Side-chain swaps in a nanobody directed at ribosomal protein uL22

The chosen site on large ribosomal subunit protein uL22 from Alphaproteobacteria posed a problem of mixed chemistry. Its helices and adjoining loops placed nonpolar side chains among charged ones, many of them acidic, so a binder had to cover the former without stripping water from the latter at too high a cost. The binder was a 122-residue nanobody. All structures and binding outcomes described here were computed, and none was measured.

Target sequence: MAAKLQDGMALATTKNLKVSMQKLNLVAAMIRGKKVEKAMNELQFSRKRIAQDVLKTLKSAVANAENNHNLDIDELYVNEAYVGKNLVLKRWKARARGRVGRIKKPFSQLTVVVKQSENEDSN

Starting nanobody: QVQLVESGGGSVQAGGSLRLSCAASGSISNIYYEGWYRQAPGKQRELVAAIWRTGTTIYADFVKGRFTISRDNAKNTVYLQMNSLKPEDTAVYYCKATENPSGSSGRRAAYWGQGTQVTVSS

In silico complex, binder last:
Amino acid sequence: MAAKLQDGMALATTKNLKVSMQKLNLVAAMIRGKKVEKAMNELQFSRKRIAQDVLKTLKSAVANAENNHNLDIDELYVNEAYVGKNLVLKRWKARARGRVGRIKKPFSQLTVVVKQSENEDSN
Amino acid sequence: QVQLVESGGGSVQAGGSLRLSCAASGSISNIYYEGWYRQAPGKQRELVAAIWRTGTTIYADFVKGRFTISRDNAKNTVYLQMNSLKPEDTAVYYCKATENPSGSSGRRAAYWGQGTQVTVSS
Repeated sequence: MAAKLQDGMALATTKNLKVSMQKLNLVAAMIRGKKVEKAMNELQFSRKRIAQDVLKTLKSAVANAENNHNLDIDELYVNEAYVGKNLVLKRWKARARGRVGRIKKPFSQLTVVVKQSENEDSN
Repeated sequence: QVQLVESGGGSVQAGGSLRLSCAASGSISNIYYEGWYRQAPGKQRELVAAIWRTGTTIYADFVKGRFTISRDNAKNTVYLQMNSLKPEDTAVYYCKATENPSGSSGRRAAYWGQGTQVTVSS
């Protein structure tokens, strides 16, 4: 059963973010490992525009956890927050070396994974 | 002891609006989040909207901007403004509040209201 999310997890992905992977990853790193309330609060008070996109993705992951995975949102934390690069549509052909065209700026994508804390029999 | 009392439910025509209120009787000193859930007959309860003490909100996808959750800290009351109601919104709406433990070993306490019926006719 390798096709399922791991137990206790939910995720959301936002594609086509107009930001470099480095800048996006700096904001994603702020929230890794934090409880979702703290993470949302820090993103909300950030003045960076990209932080609002990260916040939107985190909110989607939290709602998904409750509604689609039956996770308790008061026990969630950000398990992972990772960025990726969207490849542009333009086809690349090796034999077209003599026509070096402009490369469109890549868009980034963000995936946020939230996980329910493991506290069933631990304090 | 904390009791949550919902109000504002009732019947309304499709396209109409209702405002639900959830007042806490008693003192909740360390709120983590409050939320509105709904359950239609024969379906599982589902989150509609939640609000944290910081004012941060989330909404289920089916809300699509039609509902707004808000909190009045002075009145210890949470509201759900529901606009553009559809027959599919017909359900019992429950409010939930959670409280952080004051100590290191406690689980969050969760409080639920008894629910208020919302019926949307076409």

Residues were numbered sequentially along each chain, without an antibody numbering scheme. In the starting model, the binder's CDR1 lay against target Ile73 and Asp74, CDR2 covered helical residues from Glu37 to Ala63, CDR3 reached Asp74 and Asn119, and the framework met Glu66 and Asn67. Each candidate was built on the template, meaning the best design so far, and compared with it.

In terms of predicted binding, Tyr32→Glu in CDR1 was a step backward from the template. The tyrosine had packed against target Asp74, whereas the candidate could not be placed on the target with confidence. Repulsion between the new carboxylate and this acidic patch was a plausible cause, as was loss of the ring. Tyr32 stayed.

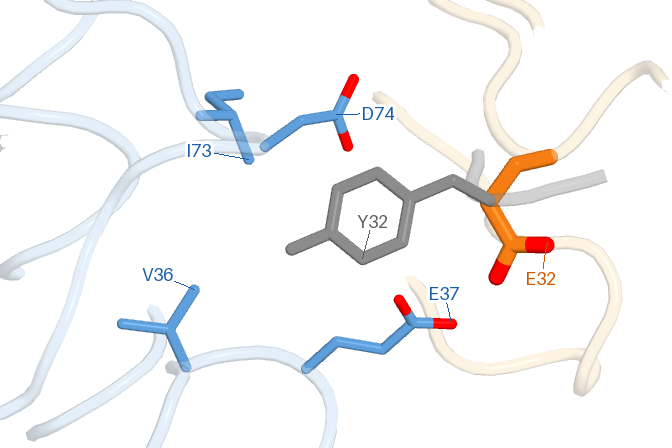
Tyr32→Glu near target Glu37, Ile73 and Asp74, with the old side chain in gray, the new one in orange and target residues in blue. Here and below, any dashes link polar atoms that lie close in one sampled model; the text counts only contacts that most of the models share.

With Ser29→Phe included, the binder was expected to underperform the template. This CDR1 serine had made no consistent contact with the target, and the phenylalanine version yielded no reliable complex. The contacts did not explain the decline, and the swap was dropped.

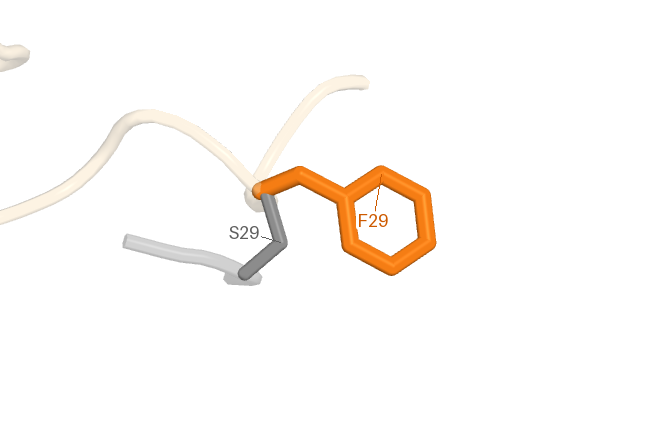
Ser29→Phe, with no target residue near enough to be drawn.

The affinity computed for Tyr33→Leu/Ala110→His marked a large improvement over the template. In CDR1, leucine packed on target Ile73 and Asp74 as tyrosine had. In CDR3, histidine grazed Asp74 where alanine had made no lasting contact, and binder Thr98 now packed on Asp74 too. A compact aliphatic group may have fitted better against Ile73, but the two contributions could not be separated. This candidate became the template.

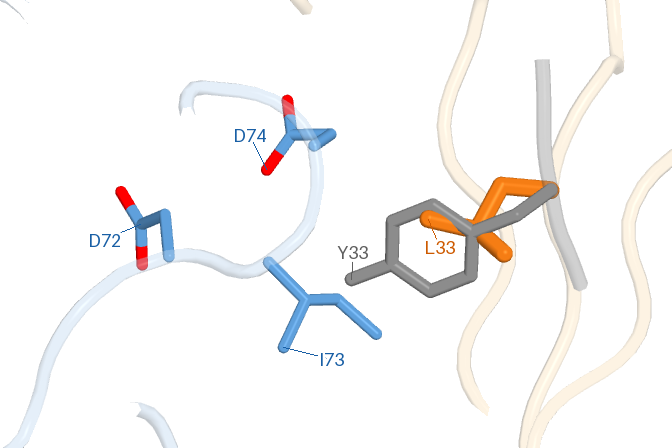
Tyr33→Leu beside target Asp72, Ile73 and Asp74.

For binding to the target, Leu33→Phe/His110→Asn was predicted to be strongly detrimental. The leucine had rested on target Ile73 and Asp74, and the histidine had brushed Asp74; without them, no dependable binding arrangement emerged. A rigid ring at position 33 may have been awkward, although the starting tyrosine had been accommodated there and the asparagine could also have been responsible. Neither swap was kept.

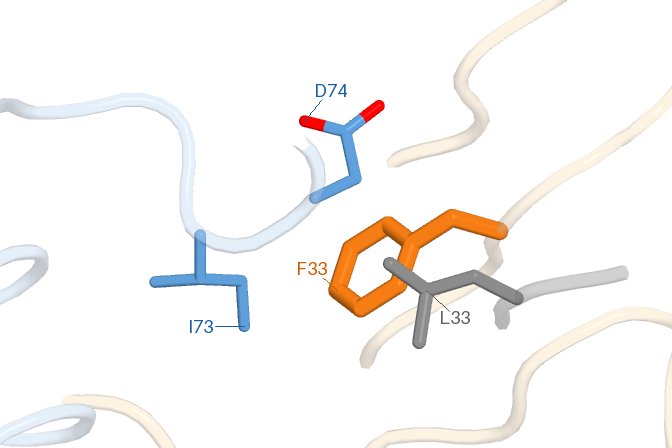
Leu33→Phe beside target Ile73 and Asp74.

The candidate carrying Ala50→Gly in CDR2 showed decreased modelled affinity relative to the template. The alanine methyl group had lightly touched target Ile73, and glycine lost that contact. Removing it probably left a small gap or loosened the backbone, and Ala50 was retained.

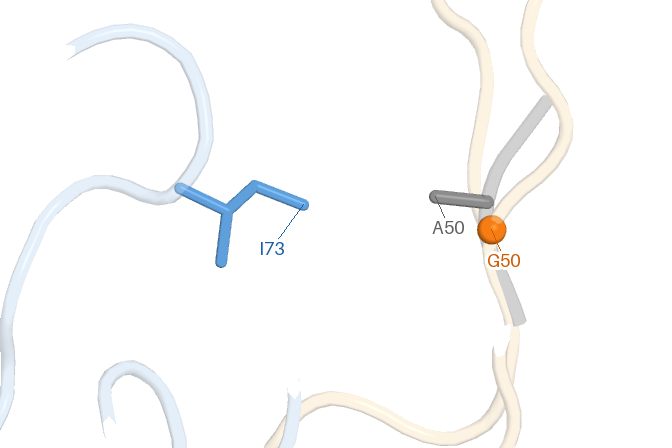
Ala50→Gly near target Ile73.

As far as predicted binding went, His110→Gly was a step down from the template. The faint contact with target Asp74 disappeared, and new packing of framework Leu47 on target Ile73 did not compensate. This suggested that a side chain at position 110 was useful, though added glycine flexibility may also have mattered. The histidine stayed.

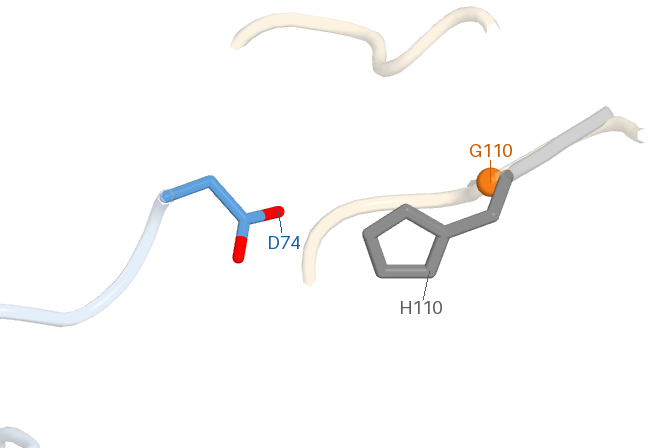
His110→Gly near target Asp74.

A binder bearing Ala50→Leu/Ile58→Leu, both in CDR2, was expected to fall far short of the template. Leu50 packed on target Ile73, which alanine had only grazed, but binder Leu33 lost its own contact with that residue. At position 58, leucine kept target Lys59 and Val62 and traded Met40 for Ala63. The larger residue at 50 may have displaced Leu33, although the altered branching at 58 could not be excluded as a cause. The pair was discarded.

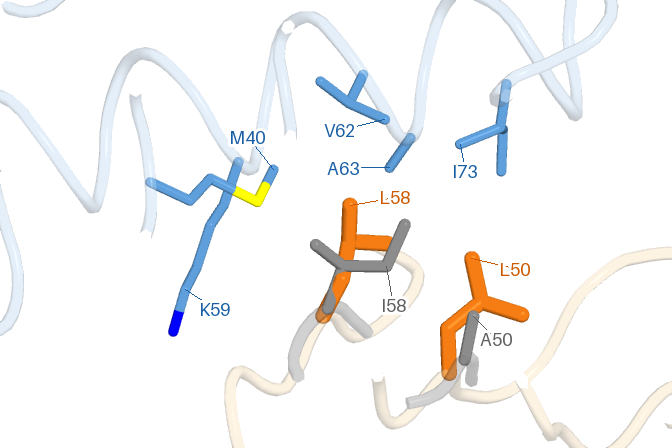
Ala50→Leu/Ile58→Leu among target Met40, Lys59, Val62, Ala63 and Ile73.

For Tyr32→Phe, the computed affinity was an improvement over the template. The tyrosine had by then been only skimming target Glu37 and Asp74, whereas phenylalanine packed on Asp74. Dropping the hydroxyl presumably let the ring settle without burying an unpaired polar group. Taken with the earlier glutamate, this pointed to a preference for a nonpolar ring. Phe32 entered the template.

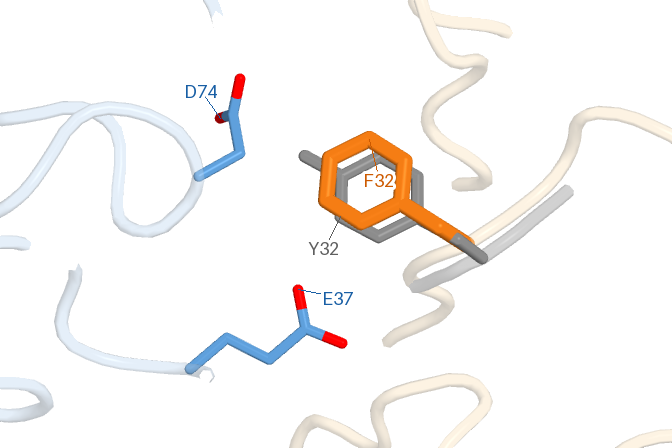
Tyr32→Phe beside target Glu37 and Asp74.

Toward the target, Thr54→Leu in CDR2 was predicted to be neutral. Threonine had made glancing contact with target Glu37 and Asn41, and leucine with Glu37 alone. Neither appeared to contribute much in this setting, and the template was unchanged.

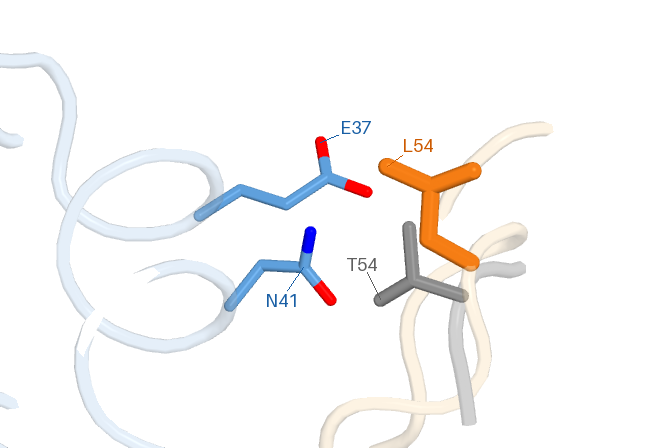
Thr54→Leu near target Glu37 and Asn41.

The Thr98→Val candidate roughly matched the template in modelled affinity. Valine, close to threonine in shape but lacking its hydroxyl, packed on target Asp74 in the same way. Binder His110 gained a hydrogen bond to Asp74 without evident benefit, and the swap was not adopted at this stage.

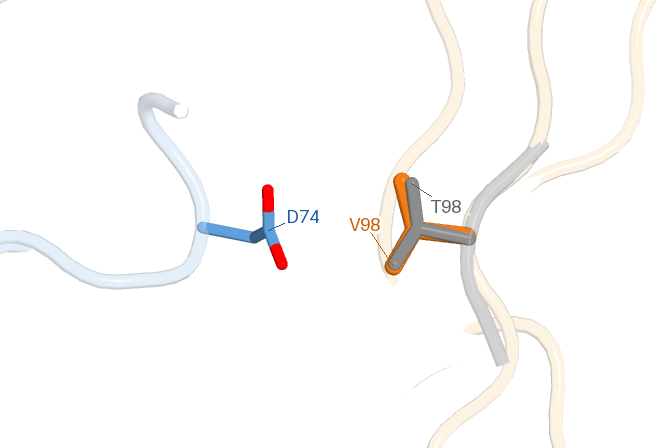
Thr98→Val against target Asp74.

In predicted binding, Tyr59→Ser/Gly106→Asn was neither a gain nor a loss. In CDR2, serine brushed target Ala63 just as tyrosine had. In CDR3, asparagine lost the glycine's marginal contact with target Asp121, while binder Arg107 formed a salt bridge to that aspartate. Such a pair near the target's chain end may have been too mobile to add much. The template stood.

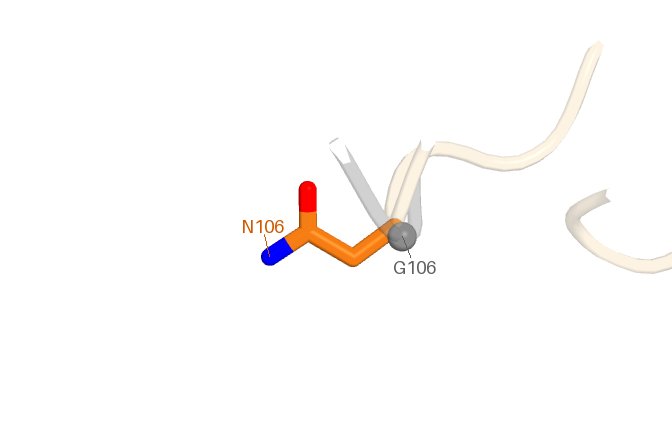
Gly106→Asn, with no target residue within drawing range.

With His110→Tyr in place, the binder was expected to track the template closely. Tyrosine packed on target Asp74 and hydrogen-bonded to it, where histidine had hardly touched it, and binder Thr54 gained a hydrogen bond to target Glu37. These bonds may merely have replaced bonds to water. Either polar ring seemed acceptable, and His110 was kept.

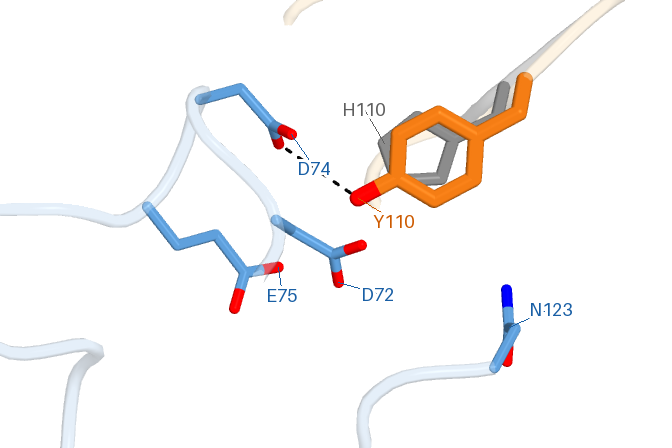
His110→Tyr near target Asp72, Asp74, Glu75 and Asn123.

The affinity computed for Ile28→Thr/Thr54→Pro/Thr57→Ser/Gly106→Asp was a decline from the template. Position 28 in CDR1 stayed clear of the target, and Ser57 preserved the threonine's backbone hydrogen bond to target Lys59. Pro54 packed on target Phe45 in place of light contacts with Glu37 and Asn41, and Asp106 lost the slight contact with target Asp121. Proline may have distorted CDR2, or aspartate may have been repelled by the acidic chain end, but no cause was isolated. All four were dropped.

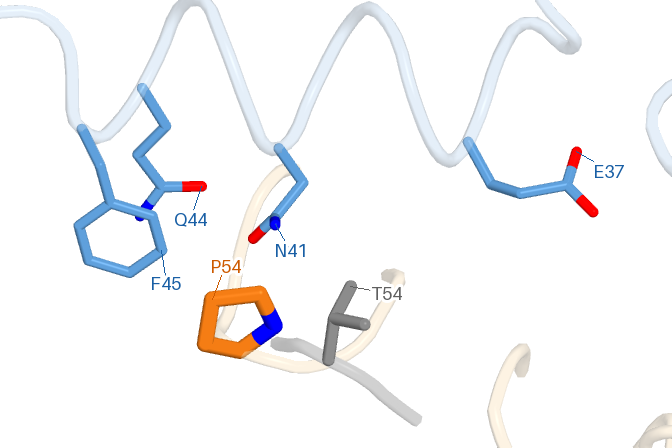
Thr54→Pro near target Glu37, Asn41, Gln44 and Phe45.

For association with the target, Trp52→Tyr in CDR2 was predicted to be highly detrimental. Tryptophan had spanned target Glu37, Met40 and Ile73, and tyrosine no longer reached Ile73. Binder Phe32 gained packing on Glu37, while Ile58 shifted from target Lys59 to Ala63. The larger indole was apparently needed to bridge the helix and the Ile73 loop, so Trp52 remained.

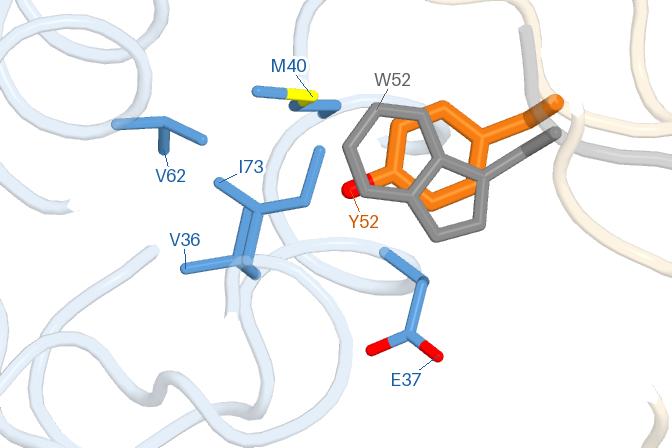
Trp52→Tyr among target Val36, Glu37, Met40, Val62 and Ile73.

The candidate with Thr54→Leu/Thr56→Val/Ile58→Val/Ser104→Asn showed increased modelled affinity relative to the template. Leu54 packed on target Glu37 and Asn41, previously only grazed, and its backbone hydrogen-bonded to Glu37. Val56 gave up the threonine's hydrogen bond to target Gln44 but kept Met40 and added Asn41. Val58 retained Lys59 and Val62 and added Met40 and Ala63, while framework Leu47 gained Ile73. Position 104 in CDR3 remained out of contact. A more nonpolar CDR2 may have seated better on the helices, though Leu54 alone had been neutral and no single swap could be credited. All four passed into the template.

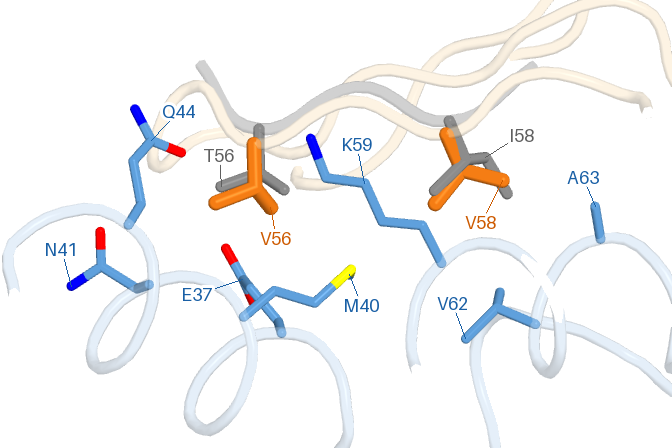
Thr56→Val/Ile58→Val against target Glu37, Met40, Asn41, Gln44, Lys59, Val62 and Ala63.

In terms of predicted binding, Leu54→Ser/Glu99→Lys was level with the template. Serine hydrogen-bonded to target Glu37 but lacked the leucine's packing on Glu37 and Asn41, and binder Leu47 lost target Ile73. Position 99 in CDR3 made no persistent contact with either charge. Position 54 again looked tolerant, and the template was retained.

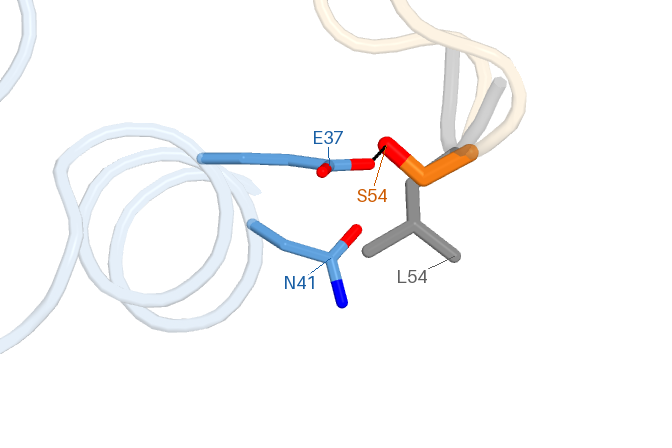
Leu54→Ser near target Glu37 and Asn41.

With Thr98→Val introduced into this later template, the binder was expected to outbind it. As before, valine kept the packing on target Asp74 and binder His110 gained a hydrogen bond to that residue. This time binder Trp52 also packed on target Val62. The difference from the earlier neutral result suggested that the benefit depended on the remodelled CDR2. The swap was adopted.

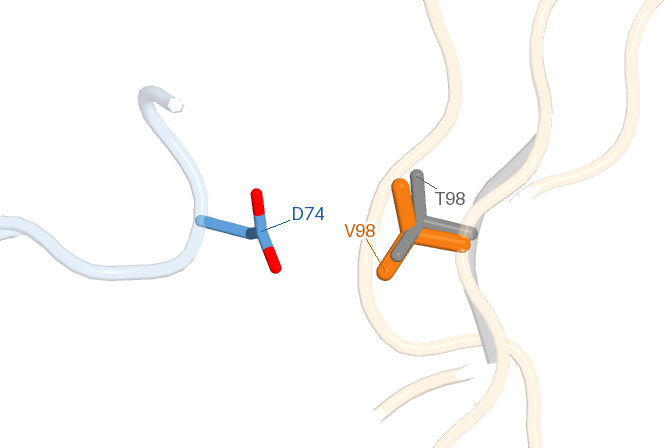
Thr98→Val beside target Asp74.

That candidate was the best overall, with a confidently modelled interface and predicted binding far better than that of the start. It carried Tyr32→Phe/Tyr33→Leu/Thr54→Leu/Thr56→Val/Ile58→Val/Thr98→Val/Ser104→Asn/Ala110→His.

Final nanobody: QVQLVESGGGSVQAGGSLRLSCAASGSISNIFLEGWYRQAPGKQRELVAAIWRLGVTVYADFVKGRFTISRDNAKNTVYLQMNSLKPEDTAVYYCKAVENPSGNSGRRAHYWGQGTQVTVSS

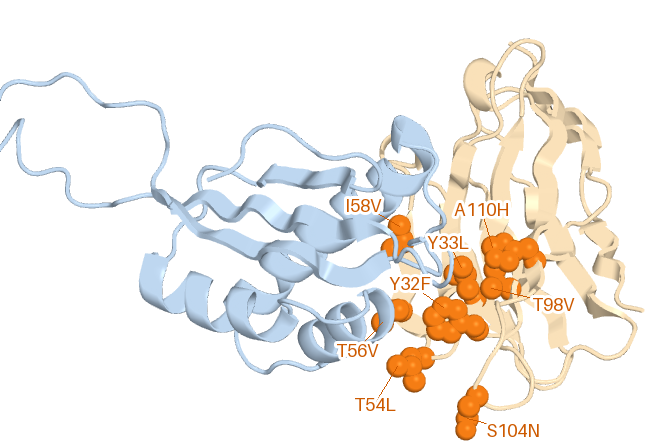
The final complex, with the target in pale blue, the binder in pale orange and side chains differing from the start as orange spheres.

Overall, the predictions favored close nonpolar packing on target Met40, Val62, Ala63 and Ile73, with polar partners for the surrounding acids. On the binder, this meant a large indole at 52, alanine at 50 and, as part of combined swaps, leucine at 33 and valines at 56 and 58. Target Asp74 was best met by phenylalanine at 32, a polar ring at 110 and, with the later CDR2, valine at 98. Other contacts ran from binder Tyr37 to target Glu66, from the backbones of Leu47 and Thr57 to target Asn67 and Lys59, and from Arg108 to target Asp74 and Glu75, though their individual worth was untested. Position 54 accepted threonine, leucine or serine.

The predictions disfavored glutamate at 32, phenylalanine at 29, tyrosine at 52 and glycine at 50 or 110. They also argued against the combinations containing Phe33, Leu50 or Pro54. An added hydrogen bond or salt bridge was not by itself enough to improve predicted binding.